Biochemist: The target is a bacterial HicA family toxin from a type II toxin-antitoxin system: MPKAVEMWLWLEFLKAQGLVYIRTHASHDIYDRPDNSLLRNITVRPNKDDEVPMTHMKTSLQTLGLQMKDFTEWQKQRGKGNKKKKVVQPEKKATDSE

The starting binder is an antibody Fv: VH: QVQLQESGPGLVAPSQSLSITCTVSGFSITDYQMNWVRQPPGKGLEWLGMIKEGGRTSYNSALKSRLSISKDNSKSQVFLKMNSLHTDDTARYYCARTDDLTMAYWGQGTTLTVSS VL: DIVLTQSPASLSASVGETVTITCRASGNINSNLAWYQQKQGKSPQLLVYSASSLADGVPSRFSGSGSGTQYSLKINSLQPEDFGSYYCQHTLYGPATFGGGTKLEIK

Modelled complex:
Amino acid sequence: MPKAVEMWLWLEFLKAQGLVYIRTHASHDIYDRPDNSLLRNITVRPNKDDEVPMTHMKTSLQTLGLQMKDFTEWQKQRGKGNKKKKVVQPEKKATDSE
Amino acid sequence: QVQLQESGPGLVAPSQSLSITCTVSGFSITDYQMNWVRQPPGKGLEWLGMIKEGGRTSYNSALKSRLSISKDNSKSQVFLKMNSLHTDDTARYYCARTDDLTMAYWGQGTTLTVSS
Amino acid sequence: DIVLTQSPASLSASVGETVTITCRASGNINSNLAWYQQKQGKSPQLLVYSASSLADGVPSRFSGSGSGTQYSLKINSLQPEDFGSYYCQHTLYGPATFGGGTKLEIK
């Protein structure tokens, strides 16, 4: 099965692209750049544990002028930071070896 | 079934203000972004600005000090106001609806002549 | 703001010829480009979106291509109804500026 993307991770990506919450309309949260420069607003369902449909992701990436590879690269860099933190080890373990 | 129709004063003197109305049918302007585009005689298209579903606006950087876009959702109307008119503002003015990211539906346009 | 430079500004061609119109962007627009056709006295009509996707009802003799900063519209086997003006527009953000246009005239 393809990897499901949950709404909280997707929203983290949107915020990393500089989007801000504008308002809620008809049970969807609406996001734009602060300067109102998106040619189409991006809508997000408020339940953070929902899966994001692939078509919604592709449509939103198109609105941002991005491609799926920009999301997967961002996610990879996010994971490298987490892996480096885990691999460098809990500082307790390294300092305990002193 | 989607229709857009612009209406305006036709002839206006320099230094006065322009008000053009786009009346739409077949869709709700609460669901779509609307644009204004103009075209001087014999010249190209110039994007003027847009108004989003929720009423936020964005304008052509060179004209933004003179432009105002607003709408009345209950009347299905979008308004373009431009102050301090010059003869260079003589053009055909269009409203257009954005579908996805492109202007797929256009009105027929209305001509504004700025002349003393 | 992204500036789009179209070339040529005008061009004459005969029915049956193949022509190519170009659009250069001042910055990378990641294939966020649309092409419009405007016949004399008419409103513009969408031809191509996303650089290479044909809008509904557009004949297959039209094709869009390009990436990054360089884009083209190609018209194979020109028909009488293809004469008019052509505009590119970036669809990356507002302001969503147009190119200067290309007037295609019958030779």
């Amino acid at each position: 099965m393809p990897k499901a993307v949950e709404m909280w991770l997707w929203l983290e990506f949107l915020k990393a692209q500089g989007l801000v919450y504008i308002r809620t309309h008809a049970s969807h949260d609406i996001y734009d750049r602060p300067d109102n420069s998106l040619l189409r607003n991006i809508t997000v369902r408020p339940n953070k544990d929902d899966e994001v449909p692939m078509t919604h992701m592709k449509t939103s990436l198109q609105t941002l002028g991005l491609q799926m590879k920009d999301f997967t690269e961002w996610q990879k860099q996010r994971g490298k930071g987490n892996k480096k933190k885990k691999v460098v080890q809990p500082e307790k373990k390294a300092t305990d070896s002193e | 079934q989607v229709q857009l129709q612009e209406s305006g004063p036709g002839l206006v003197a320099p230094s006065q203000s322009l008000s053009i109305t786009c009346t739409v049918s077949g869709f709700s302007i609460t669901d779509y972004q609307m644009n204004w585009v103009r075209q001087p005689p014999g010249k190209g298209l110039e994007w003027l600005g847009m108004i989003k579903e929720g009423g936020r606006t964005s304008y052509n950087s060179a004209l933004k000090s003179r432009l105002s876009i607003s709408k009345d959702n209950s009347k299905s109307q979008v308004f373009l106001k431009m102050n301090s008119l010059h003869t260079d503002d003589t053009a055909r003015y269009y409203c257009a609806r954005t579908d996805d990211l492109t202007m797929a539906y256009w009105g027929q346009g209305t001509t504004l002549t700025v002349s003393s | 703001d992204i500036v789009l430079t179209q070339s040529p500004a005008s061009l004459s061609a005969s029915v049956g010829e193949t022509v190519t119109i170009t659009c250069r962007a001042s910055g990378n627009i990641n294939s966020n480009l649309a092409w419009y056709q405007q016949k004399q006295g008419k409103s513009p009509q969408l031809l191509v979106y996303s650089a290479s996707s044909l809008a509904d009802g557009v004949p297959s003799r039209f094709s869009g291509s390009g990436s990054g900063t360089q884009y083209s519209l190609k018209i194979n086997s020109l028909q009488p109804e293809d004469f008019g003006s052509y505009y590119c527009q970036h669809t990356l953000y507002g302001p969503a500026t147009f190119g200067g246009g290309t007037k295609l005239e019958i030779k």

Where do they meet?

Structural biologist: Mainly along the target loop from N36 to R40, with each chain numbered sequentially. Heavy-chain K52 hydrogen-bonds to that loop and pairs with target D32, heavy-chain D100 pairs with target R40, and heavy-chain M50 and L101 lie against target L39. All structures and binding effects here are computed, not measured.

Biochemist: Do heavy-chain E53D and T57V make a better or a worse binder?

Structural biologist: A better one, by prediction. Heavy-chain E53 only grazes target R23 and N41, whereas the shorter aspartate forms a salt bridge and a hydrogen bond, respectively. The valine keeps a backbone bond to target N36, so the aspartate is the likelier contributor, though it isn't isolated. This mutant becomes the reference, the design we build on and compare against.

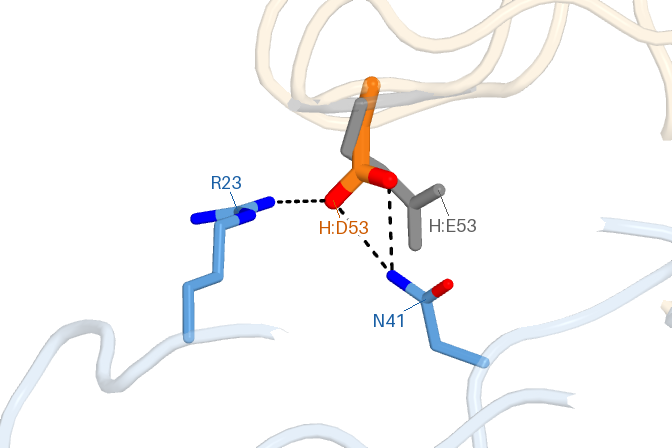
Heavy-chain E53D near target R23 and N41, with the old side chain gray, the new one orange and target residues blue. Here and below, any dashes link polar atoms that lie close in one sampled model; some don't hold up in repeat predictions, and the text doesn't count them.

Biochemist: Is the reference improved by heavy-chain R56Q and light-chain G94H?

Structural biologist: It appears not; predicted binding worsens. The glutamine hydrogen-bonds to target R23 but gives up the arginine's contacts with target I22, P34 and N36. The histidine adds packing against target S37 and L39, yet the binder shifts and heavy-chain M50 leaves target L39.

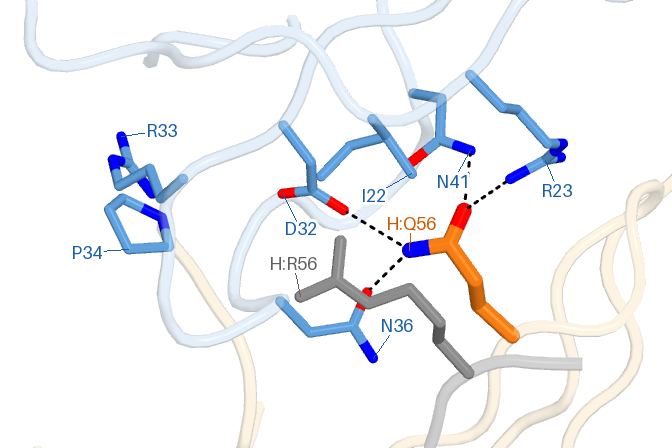
Heavy-chain R56Q with target I22, R23, P34 and N36.

Biochemist: Do heavy-chain D53E and light-chain G94F impair binding?

Structural biologist: Yes, severely, in the prediction. Restoring glutamate loses the salt bridge to target R23. The phenylalanine covers target S37 through L39, but heavy-chain M50 and light-chain Y93 lose their packing there, perhaps crowded by the ring.

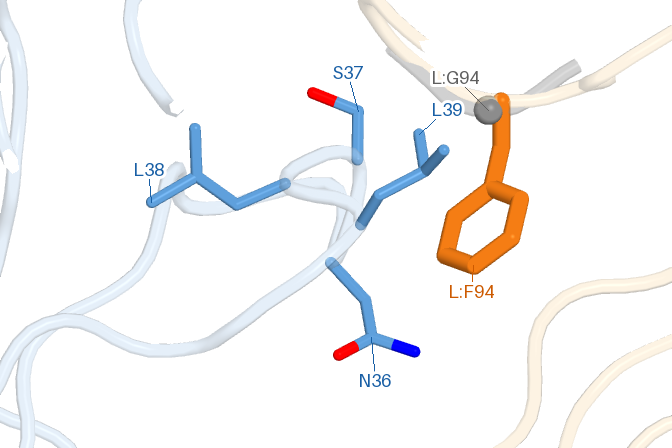
Light-chain G94F with target S37, L38 and L39.

Biochemist: Assume heavy-chain K52H and light-chain Y93Q are introduced. Does binding drop?

Structural biologist: Yes, it's predicted to drop. The histidine keeps hydrogen bonds to the target backbone but, being shorter and mostly neutral, makes no salt bridge with target D32. The glutamine rests against target S37 as the tyrosine does, so I suspect the missing charge.

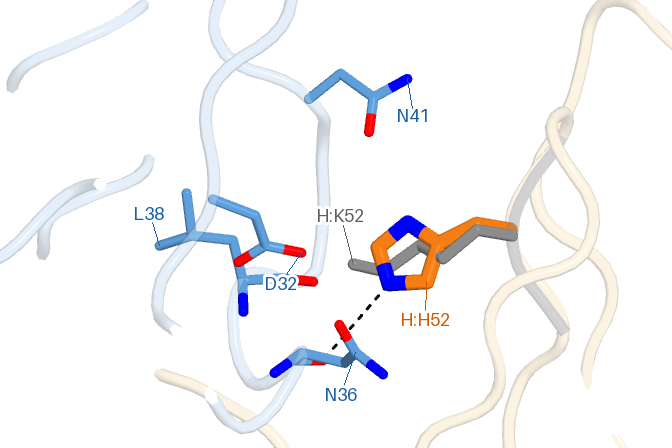
Heavy-chain K52H with target D32, N36, L38 and N41.

Biochemist: Would skipping heavy-chain M50R with S58Y mean missing a better binder?

Structural biologist: No, predicted binding declines sharply. The tyrosine reaches target S37 and L39, but the arginine loses the methionine's packing on that leucine, and the binder shifts. A charge probably suits this hydrophobic spot poorly.

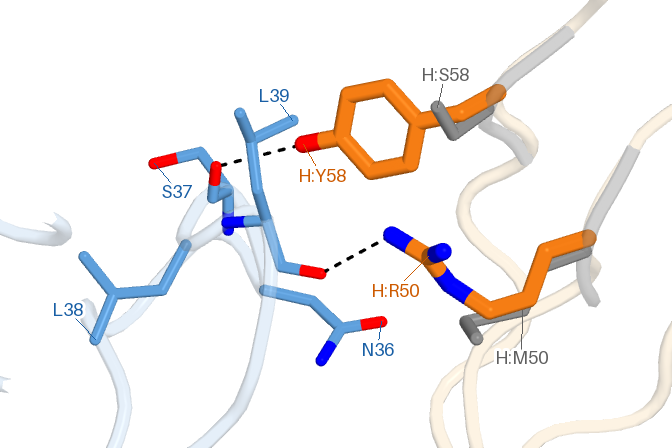
Heavy-chain M50R and S58Y near target S37 and L39, with the old binder overlaid on the new pose.

Biochemist: Does binding rise after heavy-chain D53S and R56Y?

Structural biologist: No, it's predicted to fall steeply. The mutations replace the partners of target R23 and N41, and of target I22, P34 and N36. No reliable pose emerges, so the new contacts are unknown.

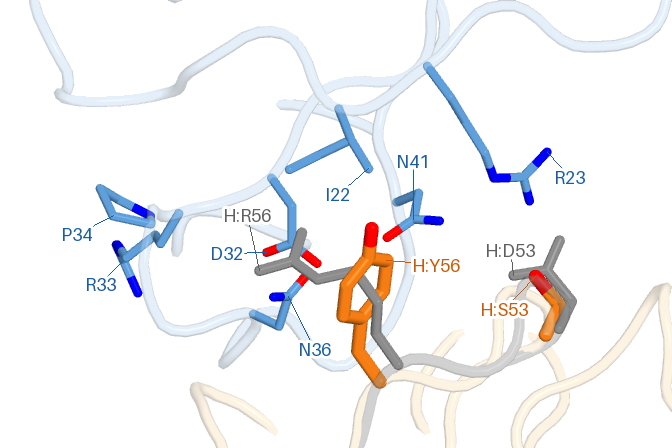
Heavy-chain D53S and R56Y with target I22, R23, N36 and N41.

Biochemist: Is the binder better or worse with heavy-chain K52R and light-chain T91D?

Structural biologist: Far worse, as modelled, with no dependable pose. Arginine keeps the charge but may not fit the lysine's niche by target D32, while aspartate puts a charge where threonine skims target L39. Either could be responsible.

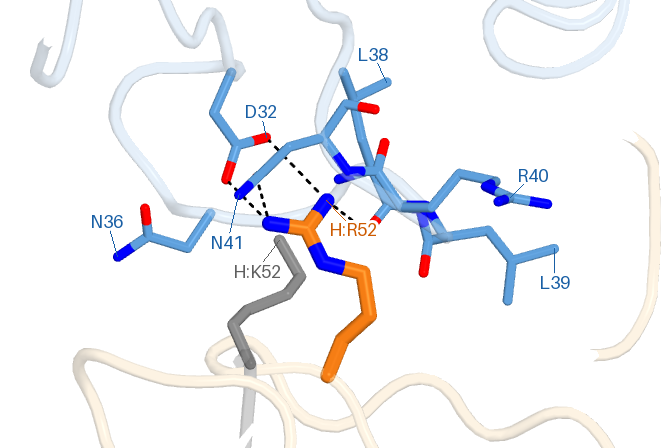
Heavy-chain K52R with target D32, N36 and L38.

Biochemist: Do heavy-chain K52N and light-chain T91M improve it?

Structural biologist: It appears not; computed binding is much weaker, and the placement is again uncertain. Asparagine cannot replace the salt bridge to target D32, although the larger methionine near target L39 may also matter.

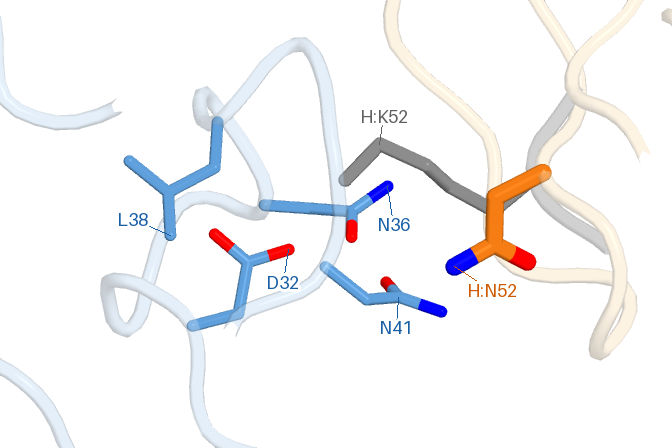
Heavy-chain K52N near target D32 and N36, overlaid on the reference pose.

Biochemist: Is binding impaired by heavy-chain R56L and light-chain N30T?

Structural biologist: No, predicted binding is left about intact, despite a shifted pose. The leucine keeps the packing on target N36 while losing target I22 and P34. The threonine retains the hydrogen bond to target G65 and adds packing there and on target Q67, which may compensate.

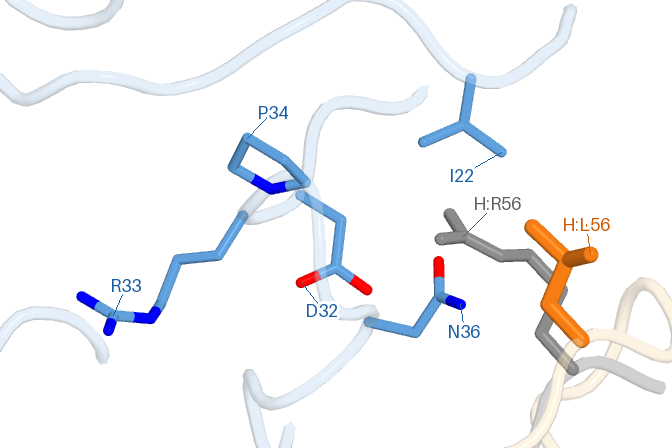
Heavy-chain R56L with target I22, P34 and N36.

Biochemist: Suppose we introduce heavy-chain D100G and light-chain Y93R. Is binding expected to drop?

Structural biologist: Yes, a drop is predicted. Glycine removes the salt bridge to target R40, and arginine trades the tyrosine's packing on target S37 for a position near target R33, where the positive charges probably repel.

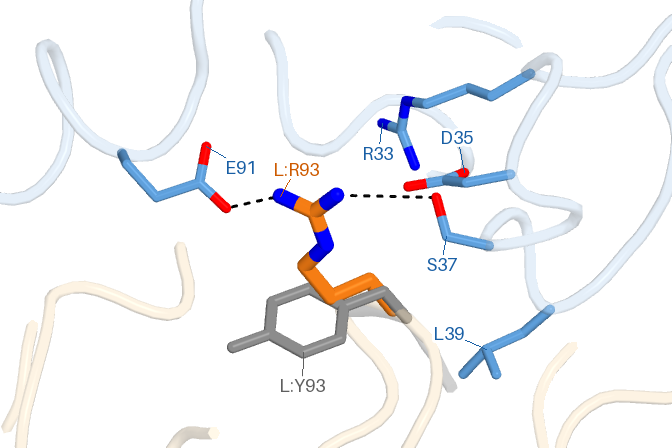
Light-chain Y93R near target R33 and S37, with the old binder overlaid on the new pose.

Biochemist: If I leave out heavy-chain G54D with R56F, do I miss a better binder?

Structural biologist: No, modelled binding declines. The new aspartate pairs with target R23, but heavy-chain D53 loses that same bridge. The phenylalanine also lies against target R23, abandoning target I22, P34 and N36 as the binder shifts. The new bridge seems merely to replace an old one.

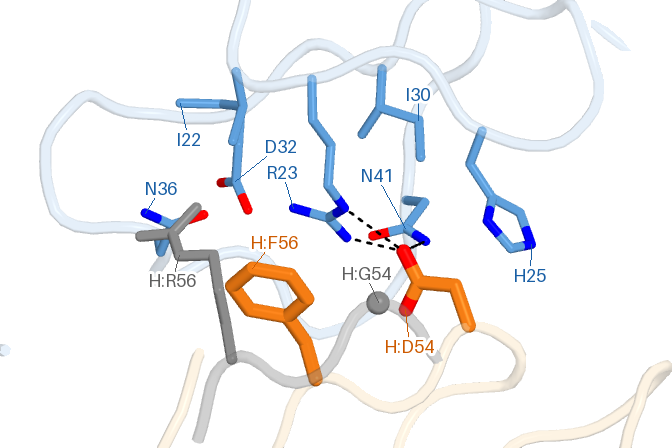
Heavy-chain G54D and R56F with target R23, H25, N36 and N41.

Biochemist: Tell me whether binding rises after heavy-chain R56I and light-chain N30Y.

Structural biologist: No, it falls greatly in the prediction. Isoleucine cannot reproduce the arginine's hydrogen bond to target P34, and tyrosine may be too bulky beside target G65. Without a trustworthy pose, the cause stays open.

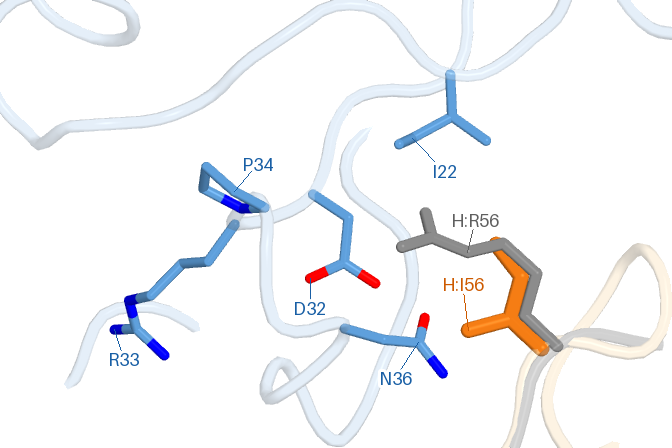
Heavy-chain R56I near target I22, P34 and N36, overlaid on the reference pose.

Biochemist: Do heavy-chain D53Y and light-chain N32H give a better or a worse binder?

Structural biologist: A much worse one, by prediction. Tyrosine removes the charge facing target R23, and histidine enlarges a residue that only brushes target Q62 and G65. This mutant cannot be placed reliably either.

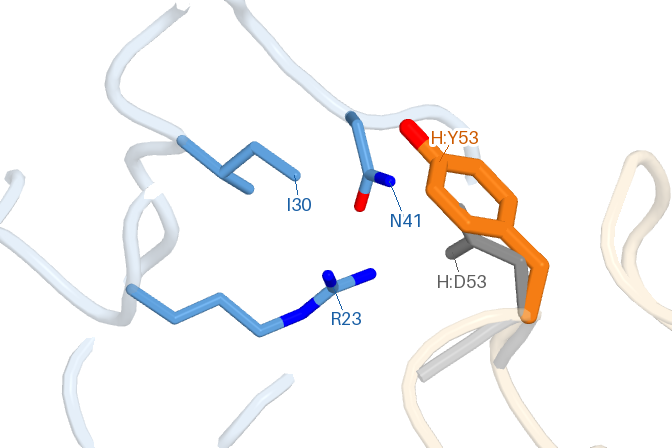
Heavy-chain D53Y near target R23, I30 and N41, overlaid on the reference pose.

Biochemist: Is the binder improved by light-chain N30R and G94L?

Structural biologist: It appears so; predicted binding strengthens. The arginine exchanges a hydrogen bond to target G65 for a salt bridge with target D70. The leucine keeps the glycine's backbone bond to target S37 and adds packing from S37 through L39. Phenylalanine reaches those residues too, so leucine's shape or its partner mutation may make the difference. Although heavy-chain D53 loses its bonds to target R23 and N41, this mutant becomes the reference.

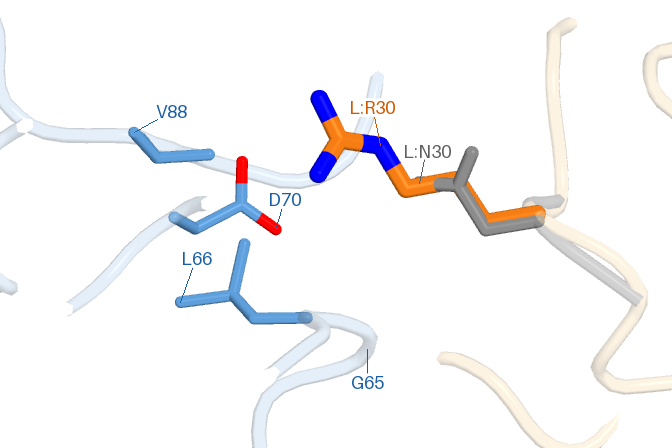
Light-chain N30R near target G65 and D70, with the old binder overlaid on the new pose.

Biochemist: Do heavy-chain D100W and light-chain S50Y impair binding?

Structural biologist: Yes, computed binding is impaired. Tryptophan swaps the salt bridge to target R40 for packing against it and target T59, while tyrosine loses the serine's hydrogen bond to target Q62. Added bulk apparently doesn't repay two lost polar bonds.

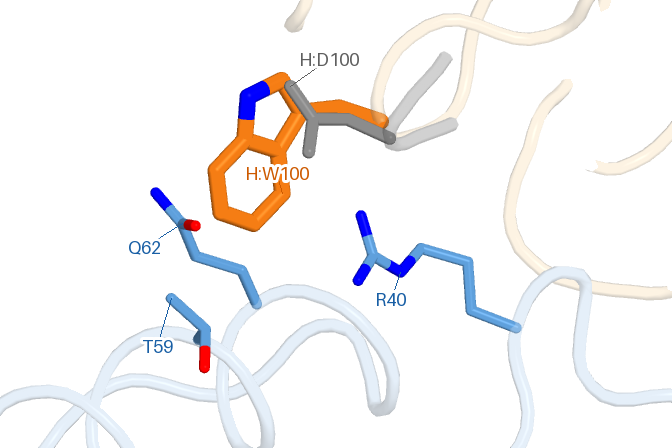
Heavy-chain D100W with target R40, T59 and Q62.

Biochemist: With heavy-chain S58T and D100G, does binding drop?

Structural biologist: No, it's predicted to stay about level. The bridge to target R40 goes again, but threonine hydrogen-bonds to target N36, which the serine hardly reaches. Either that compensates or the bridge contributes little.

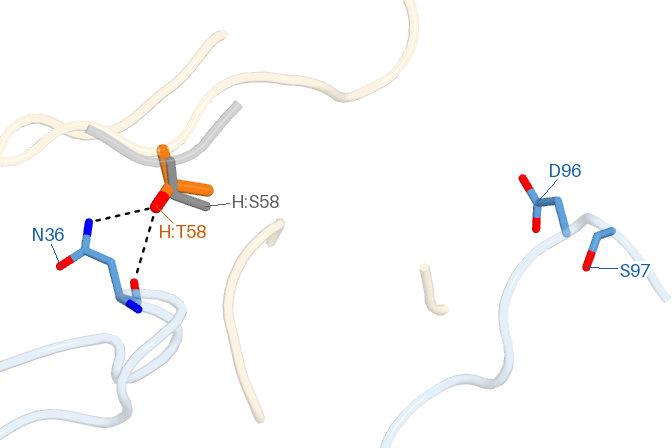
Heavy-chain S58T with target N36.

Biochemist: Would omitting heavy-chain L101V with light-chain P95L cost me a better binder?

Structural biologist: No, predicted binding declines sharply. Heavy-chain L101 spans target L39, R40 and Q62; the shorter valine reaches only the first, and the binder shifts. Light-chain position 95 has no steady target contact either way, but losing proline could reshape its loop.

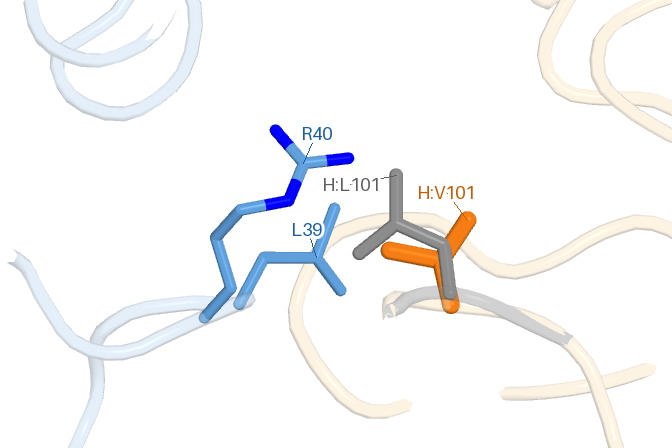
Heavy-chain L101V near target L39 and R40, with the old binder overlaid on the new pose.

Biochemist: Which design comes out best?

Structural biologist: The one carrying heavy-chain E53D and T57V with light-chain N30R and G94L. It is predicted to bind far better than the start, with moderate confidence in the interface: VH: QVQLQESGPGLVAPSQSLSITCTVSGFSITDYQMNWVRQPPGKGLEWLGMIKDGGRVSYNSALKSRLSISKDNSKSQVFLKMNSLHTDDTARYYCARTDDLTMAYWGQGTTLTVSS VL: DIVLTQSPASLSASVGETVTITCRASGNIRSNLAWYQQKQGKSPQLLVYSASSLADGVPSRFSGSGSGTQYSLKINSLQPEDFGSYYCQHTLYLPATFGGGTKLEIK

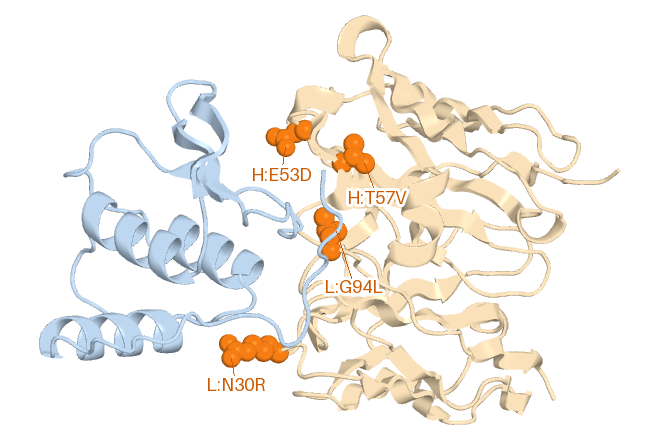
The final complex, with the target pale blue, the binder pale orange and the mutated side chains as orange spheres.

Biochemist: So what does this target want from a binder?

Structural biologist: The predictions favor aliphatic packing around target L39, from leucines at heavy-chain 101 and light-chain 94, flanked by complementary charges: heavy-chain K52 for target D32 and light-chain R30 for target D70. They also favor aspartate at heavy-chain 53, though its bonds are absent from the final model. Heavy-chain R56 and light-chain Y93 supply packing on target N36 and S37, and the small, polar light-chain S50 suits target Q62. Heavy-chain R56L and D100G are each tolerated in one pairing.

They disfavor replacing heavy-chain K52, shortening heavy-chain L101, aromatics at heavy-chain 56, charges beside target L39 and a positive charge near target R33. Since every mutant carries two mutations, each preference remains an inference.